How does a small protein grip a surface that mixes exposed backbone, greasy side chains and scattered charges? This site on phosphopantetheine adenylyltransferase posed that problem with a β-strand flanked by helices and loops. Polar groups that give up water need new partners, while nonpolar ones need a close fit.

The target sequence: MKSAVYPGTFDPITNGHLDILKQALIIFDRVVIAVAPNVSKSPLFSLEERLQMIRQSIDKQNGVEVISSEGLTVELARQVKVQAIIRGIRTGEDLAAENQMALMNRHLAPELTTIAFFPGEPFAYVSSSLIKEVHKFGGDITHHVPPAVVKALEEKRGK

The starting design, a 68-residue minibinder: SPVYIEEAELESPNARARITMRIEGNNVIALFVASSTKGDELELVLEAKRPADEVRDRLKEVFDRFAQ

A model of the two together, with the target as the first chain:
């Protein structure tokens, strides 16, 4: 296995996502970060803002590509010619929904492997939703997100 | 198909890992837990519809990369 896709919304990217990427790069030569352009709820950041923050946060990292893509993850994995789908597992996630999606992906593309990584202890409770909520109430989030996200959050508040 | 549970350990001067695999025909779920002498840690779950021997080879490659 040499290449993988890491799908998500990344609204915004967090140090938890970067930790998962770091772990994946131990075993993959190439990781494609695939940003979902449409979300079911109003995103905090536009697609272009999310792509820019990711690109700034992985700058100089060899073996990482960033794209936006709609549709089924297995179709994307075939288009970009990867052998694996990367997932992050946080505590308390809805295991039924995750398991159902994994079973569907194995049915549609049995050649693909799913590899789930656990975020390291400092990142175990970091999510985009938690970051947005803490920031909304004036909490300090600078240790949980890359500098590009800190700057982008400050610009949103200063509008 | 019958279900097999396998456990294995991998060691090198720089790292060690424990692998637990649940094997049901070509359906394999593996837990890989590794640590290095440098203090690095890697824990992952691999799911594949592949022969168990192929999954073992993939996990050995993962270990070799981690141990570098």
């Amino acid at each position: 296995m040499k290449s993988a896709v890491y799908p998500g919304t990344f609204d915004p990217i967090t140090n938890g996502h970067l930790d998962i990427l770091k772990q994946a790069l131990i075993i993959f030569d190439r990781v494609v970060i695939a940003v979902a352009p449409n979300v079911s709820k109003s995103p905090l950041f536009s697609l272009e803002e999310r792509l820019q923050m990711i690109r700034q946060s992985i700058d100089k990292q060899n073996g990482v590509e960033v794209i936006s893509s709609e549709g089924l993850t297995v179709e994307l994995a075939r288009q970009v010619k990867v052998q694996a789908i990367i997932r992050g597992i946080r505590t308390g996630e809805d295991l039924a929904a995750e398991n159902q999606m994994a079973l569907m992906n194995r049915h549609l593309a049995p050649e693909l492997t799913t590899i789930a990584f656990f975020p390291g202890e400092p990142f175990a409770y970091v999510s985009s939703s938690l970051i947005k909520e803490v920031h909304k109430f004036g909490g300090d989030i600078t240790h949980h997100v890359p500098p590009a996200v800190v700057k982008a959050l400050e610009e949103k508040r200063g509008k | 198909s019958p279900v097999y549970i396998e456990e294995a350990e991998l060691e090198s001067p720089n790292a060690r890992a424990r692998i637990t695999m649940r094997i049901e025909g070509n359906n394999v779920i593996a837990l890989f837990v590794a640590s290095s002498t440098k203090g690095d840690e890697l824990e992952l779950v691999l799911e594949a519809k592949r022969p168990a021997d192929e999954v073992r080879d993939r996990l050995k490659e993962v270990f070799d990369r981690f141990a570098q």

Every structure and binding outcome here was predicted by computation rather than measured. In the starting model, the binder's fourth strand paired with the target's backbone at Thr114 and Ala116, and its helix lay against target Ile26 and Ile27. Each mutant was compared with the parent sequence, meaning the best design up to that point.

The first mutant, p.Leu42Phe, enlarged a strand residue that rested against target Gln23, Ile26 and Phe117. It came out behind in the prediction. No reliable binding arrangement emerged, so it is only an inference that the rigid ring fitted less well than leucine.

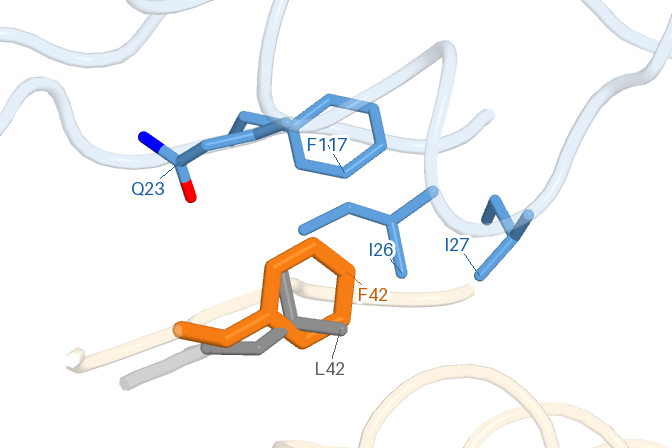
The p.Leu42Phe edit near target Gln23, Ile26 and Phe117, with the old side chain gray, the new one orange and target residues blue. Only one of the repeated predictions is pictured each time, with dashes for its possible hydrogen bonds; some don't hold up in repeat predictions, and the text doesn't count them.

In the binder's helix, p.Arg58Asp + p.Phe66Tyr replaced an arginine that touched target Met1 and hydrogen-bonded to Thr113, along with a phenylalanine lying on target Ile26. The calculation disfavored the pair. The binder's placement became uncertain, and neither edit could be blamed separately.

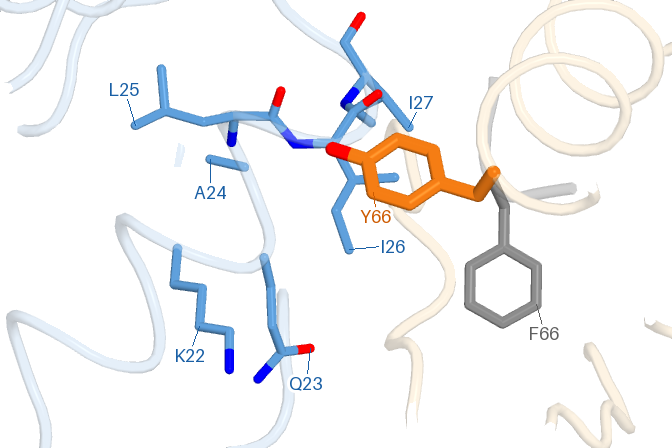
The p.Phe66Tyr edit, overlaid on the parent's pose near target Ile26 and Ile27.

The edit p.Arg65Leu removed a helix arginine that leaned on target Ile27 and formed a salt bridge with Asp29. It was expected to hurt. The model gave no trustworthy contacts, but this partly charged edge of the site may prefer a long, positive side chain.

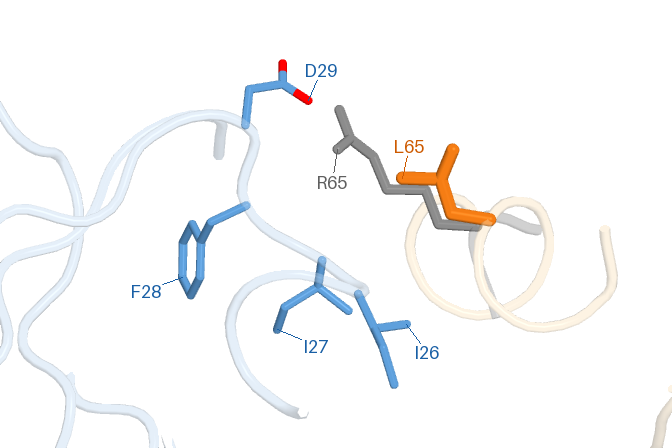
The p.Arg65Leu edit, overlaid on the parent's pose near target Ile27 and Asp29.

Next came p.Val45Ile + p.Glu47Asp, at the strand residues paired with target Ala116 and Thr114. The valine also touched target Phe118, and the glutamate formed a salt bridge with target Arg106. The mutant was predicted to be neutral and was not kept. All those interactions survived, as might be expected of conservative substitutions.

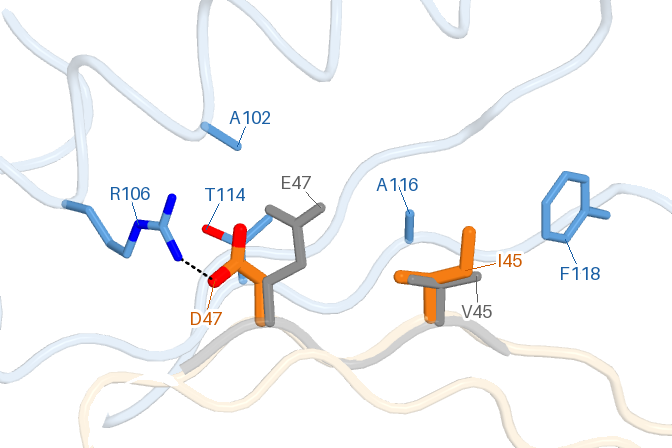
The p.Val45Ile + p.Glu47Asp edits with target Arg106, Thr114, Ala116 and Phe118.

With p.Arg58Phe, the helix arginine beside target Met1 and Thr113 became aromatic. This mutant came out far ahead in the prediction and became the parent sequence. The ring settled against target Lys2, Ile27 and Ile115, and the isoleucines probably offered a better home to a hydrocarbon than to a charge.

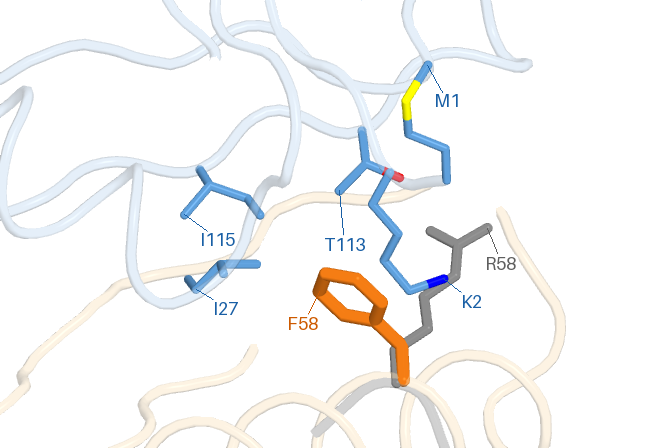
The p.Arg58Phe edit among target Met1, Lys2, Ile27, Thr113 and Ile115.

The pair p.Leu42Gln + p.Val62Leu altered the strand leucine on target Gln23 and Phe117 and a helix valine on target Ile27. It was strongly disfavored by the calculation. No dependable complex was obtained, and either the added polarity or the added bulk could have been responsible.

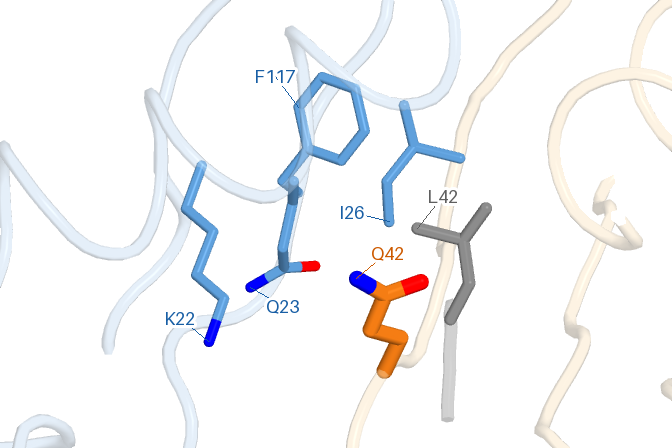
The p.Leu42Gln edit, overlaid on the parent's pose near target Gln23, Ile26 and Phe117.

In p.Phe58Asn + p.Glu61Lys, the binder gave up its ring on target Lys2, Ile27 and Ile115, plus a helix glutamate salt-bridged to that lysine. The result was predicted to be highly deleterious. Neither new residue kept a consistent contact, and binder Ala48 left target Thr113. Lost nonpolar packing and the charge reversal may both have mattered.

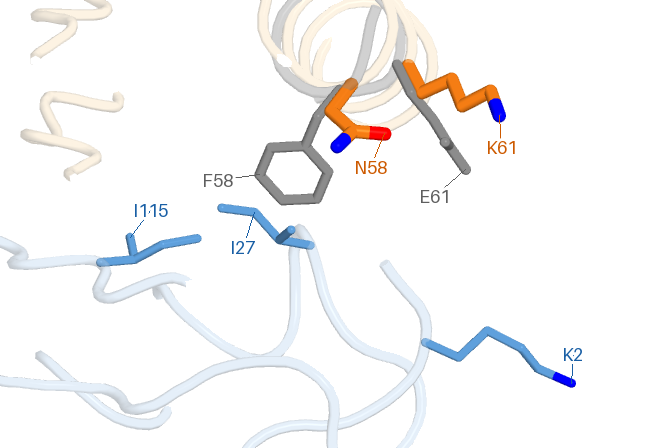
The p.Phe58Asn + p.Glu61Lys edits with target Lys2, Ile27 and Ile115.

Back on the strand, p.Ala48Trp + p.Lys49Ser changed residues touching target Thr113 and Pro110, respectively. This was expected to hurt. The tryptophan only grazed target Arg106 and Thr113, while the serine met Arg106. The large ring apparently found no pocket, and a new backbone hydrogen bond between binder Glu43 and target Phe118 did not rescue the mutant.

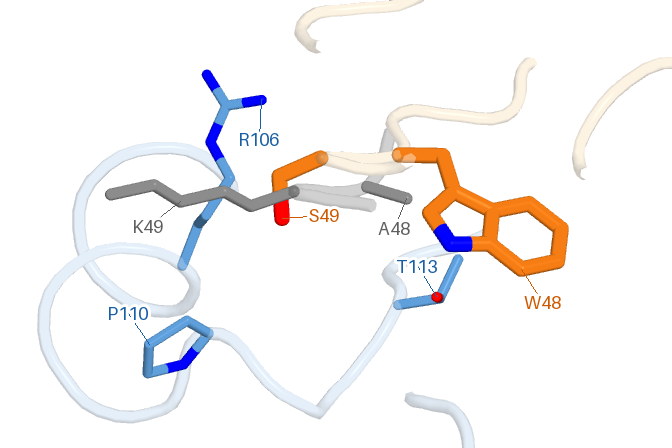
The p.Ala48Trp + p.Lys49Ser edits with target Arg106, Pro110 and Thr113.

The mutant p.Ala48Lys + p.Arg65Glu replaced the alanine on target Thr113 and the arginine that engaged target Ile27 and Asp29. It fell far behind in the prediction. The binder could not be placed with confidence. Repulsion between the glutamate and target Asp29 was plausible, though the lysine could also have contributed.

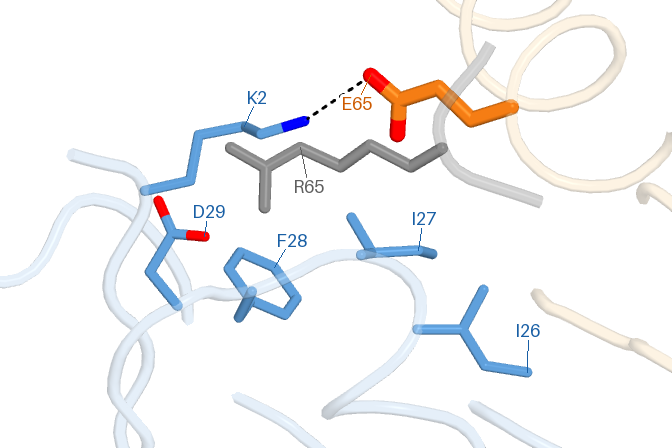
The p.Arg65Glu edit near target Lys2, Ile27 and Asp29.

The edits p.Leu44Tyr + p.Phe66Arg changed a strand leucine lying on target Ile115 and Phe117 and a helix phenylalanine that now just brushed target Ile26. The calculation heavily disfavored them. Contacts were too uncertain to read, but both edits brought polar groups toward nonpolar surface, a possible cost.

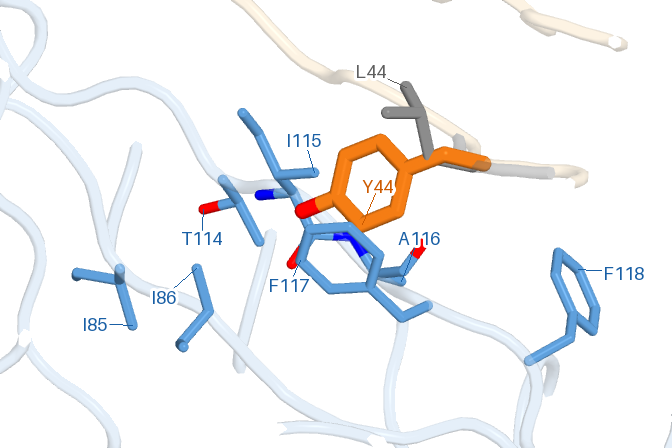
The p.Leu44Tyr edit, overlaid on the parent's pose near target Ile115 and Phe117.

In p.Glu43Ala + p.Leu44Phe, the same leucine changed together with its neighbor, which touched target Phe118. The pair was predicted to be beneficial and joined the parent sequence. Binder Phe44 kept target Ile115 and Phe117 and also reached Ile27, against which binder Arg65 stopped packing. The backbone of binder Ala43 hydrogen-bonded to target Gln23 and Phe118. Fuller packing and longer strand pairing were both reasonable explanations, and this mutant did not separate them.

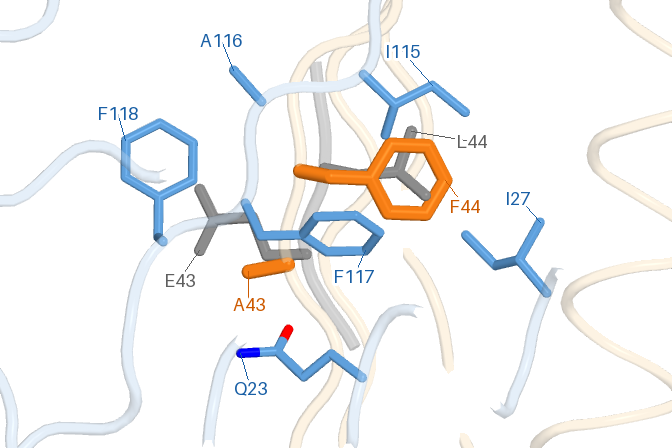
The p.Glu43Ala + p.Leu44Phe edits with target Gln23, Ile27, Ile115, Phe117 and Phe118.

The edit p.Glu47Arg reversed the charge of the strand residue salt-bridged to target Arg106. It came out behind in the prediction. The arginine kept the backbone pairing with target Thr114 and hydrogen-bonded to Asn99, but a positive charge was probably unwelcome so near Arg106.

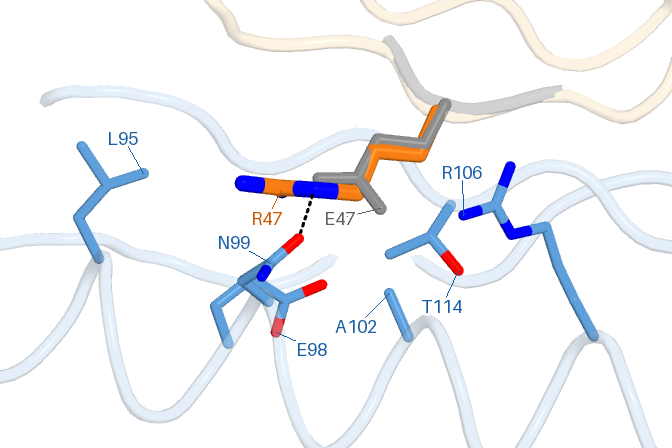
The p.Glu47Arg edit near target Asn99, Arg106 and Thr114.

With p.Phe44Tyr, a hydroxyl was added to the ring nestled against target Ile27, Ile115 and Phe117. This was expected to hurt badly. The ring kept those partners, although binder Arg65 lost touch with target Ile26. The contacts alone explained little, but burying a hydroxyl without a hydrogen-bond partner would be costly.

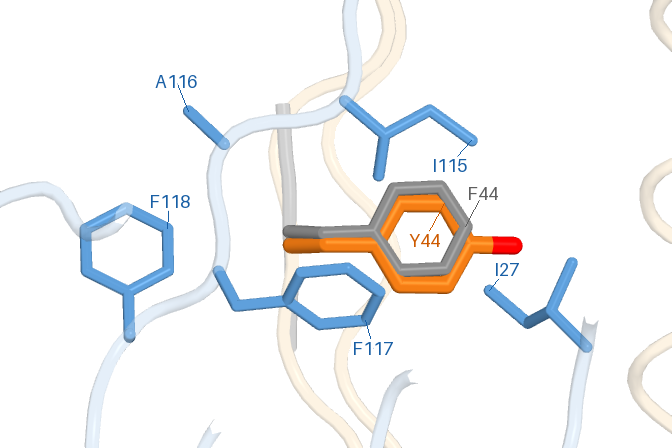
The p.Phe44Tyr edit among target Ile27, Ile115 and Phe117.

Tried alone, p.Val45Ile lengthened the strand residue that paired with target Ala116 and touched Phe118. The calculation showed no real preference, so valine stayed. Contacts were unchanged, suggesting that the extra carbon had little to add.

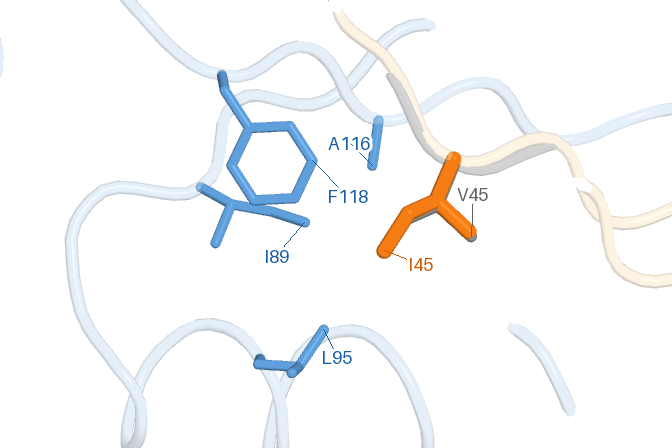
The p.Val45Ile edit near target Ala116 and Phe118.

The edit p.Glu47Trp exchanged the salt bridge to target Arg106 for a large aromatic side chain. It was strongly favored by the calculation and was carried forward. The tryptophan lay against Leu95, Glu98, Asn99, Ala102 and Leu103 on the target's helix and Thr114 and Ala116 on its strand, hydrogen-bonding to Asn99 while preserving the backbone pairing. Target Arg106 now touched binder Asn27 and hydrogen-bonded to the backbones of binder Val28 and Ala48. Filling the space between helix and strand probably outweighed the lost ion pair, especially as the arginine found other partners.

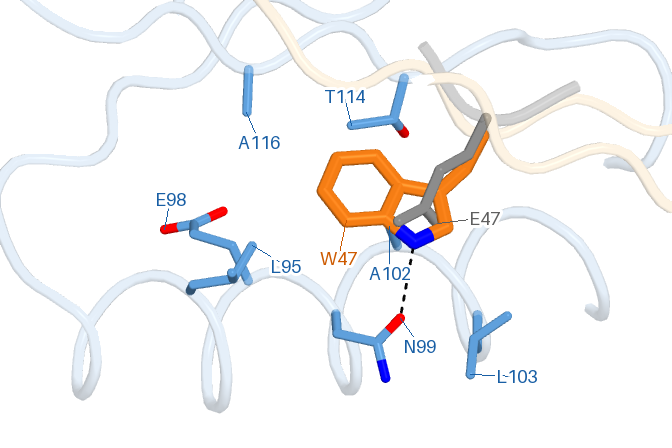
The p.Glu47Trp edit among target Leu95, Asn99, Ala102, Leu103 and Thr114.

On the helix, p.Arg65Lys replaced an arginine that touched target Ile26, hydrogen-bonded to the Ile27 backbone and paired with Asp29. It was predicted to be neutral, and arginine was retained. Lysine kept the Ile26 contact but lost the hydrogen bond and salt bridge, so positive charge may have mattered more than those particular bonds.

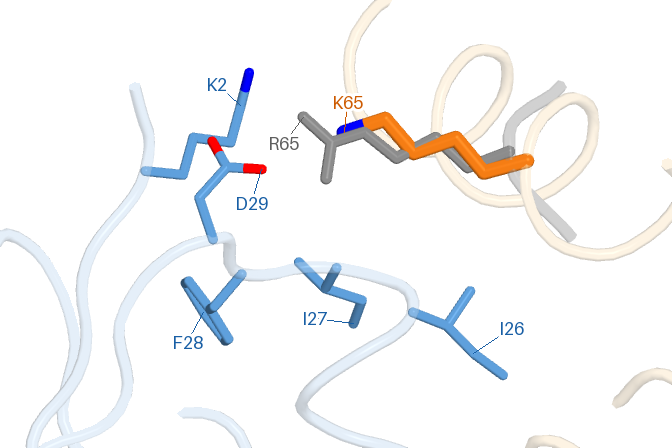
The p.Arg65Lys edit near target Lys2, Ile26, Ile27 and Asp29.

The mutant p.Trp47Ile shrank the side chain that spanned the target's helix and strand. It was predicted to be deleterious. Isoleucine preserved the backbone pairing but reached only target Ala102 and Arg106, and binder Val28 lost its bond to that arginine. Being hydrophobic was apparently no substitute for tryptophan's size and hydrogen bonding.

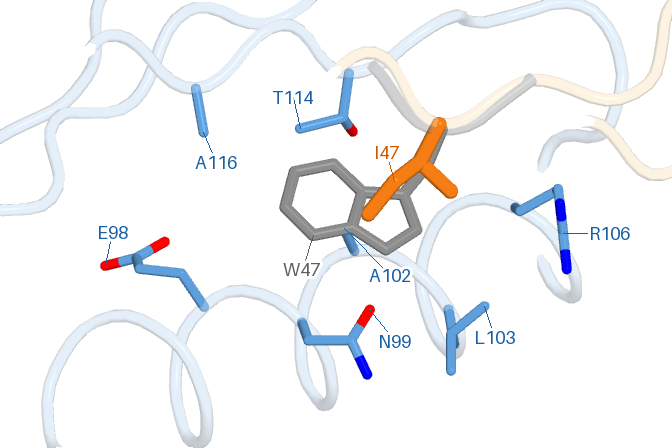
The p.Trp47Ile edit near target Asn99, Ala102, Arg106 and Thr114.

In p.Trp47Arg + p.Arg65Trp, the same tryptophan traded identities with the arginine beside target Ile26, Ile27 and Asp29. The swap came out far behind in the prediction. Binder Arg47 hydrogen-bonded to target Asn99 but sat near the like charge of Arg106, which lost its contacts with binder Asn27, Val28 and Lys49. Binder Trp65 touched only target Ile26. Both edits likely carried a cost.

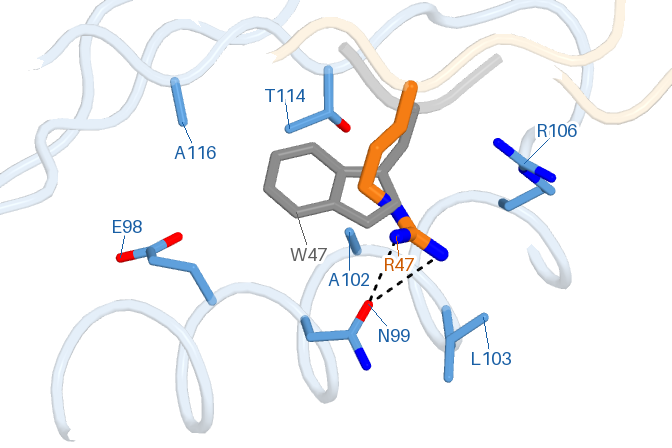
The p.Trp47Arg edit near target Asn99, Arg106 and Thr114.

The best design overall carried p.Glu43Ala + p.Leu44Phe + p.Glu47Trp + p.Arg58Phe. It came out far ahead of the starting design in the prediction, with a confidently modelled interface.

Its sequence: SPVYIEEAELESPNARARITMRIEGNNVIALFVASSTKGDELAFVLWAKRPADEVRDFLKEVFDRFAQ

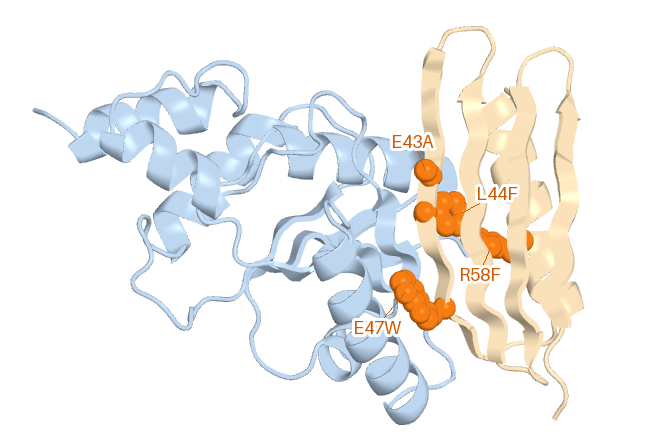
The final complex, with the target pale blue, the binder pale orange and side chains that differ from the start as orange spheres.

Against this target, the predictions favored a binder strand paired with the backbone of target Thr114, Ala116 and Phe118, with well-fitted nonpolar side chains around it. The clearest gains came from tryptophan at binder position 47, between the target's helix and strand, and phenylalanine at 58, on target Ile27 and Ile115. Binder Phe44 and Ala43 were favored as a pair. Binder Leu42, Leu46, Val62 and Phe66 completed the nonpolar face, while position 45 accepted valine or isoleucine and position 65 arginine or lysine.

The predictions argued against phenylalanine at binder position 42, tyrosine at 44, arginine or isoleucine in place of tryptophan at 47, and leucine at 65. Polar residues at 58, larger ones at 48 and a negative charge at 65 also fared poorly, though only in mutants that carried another edit.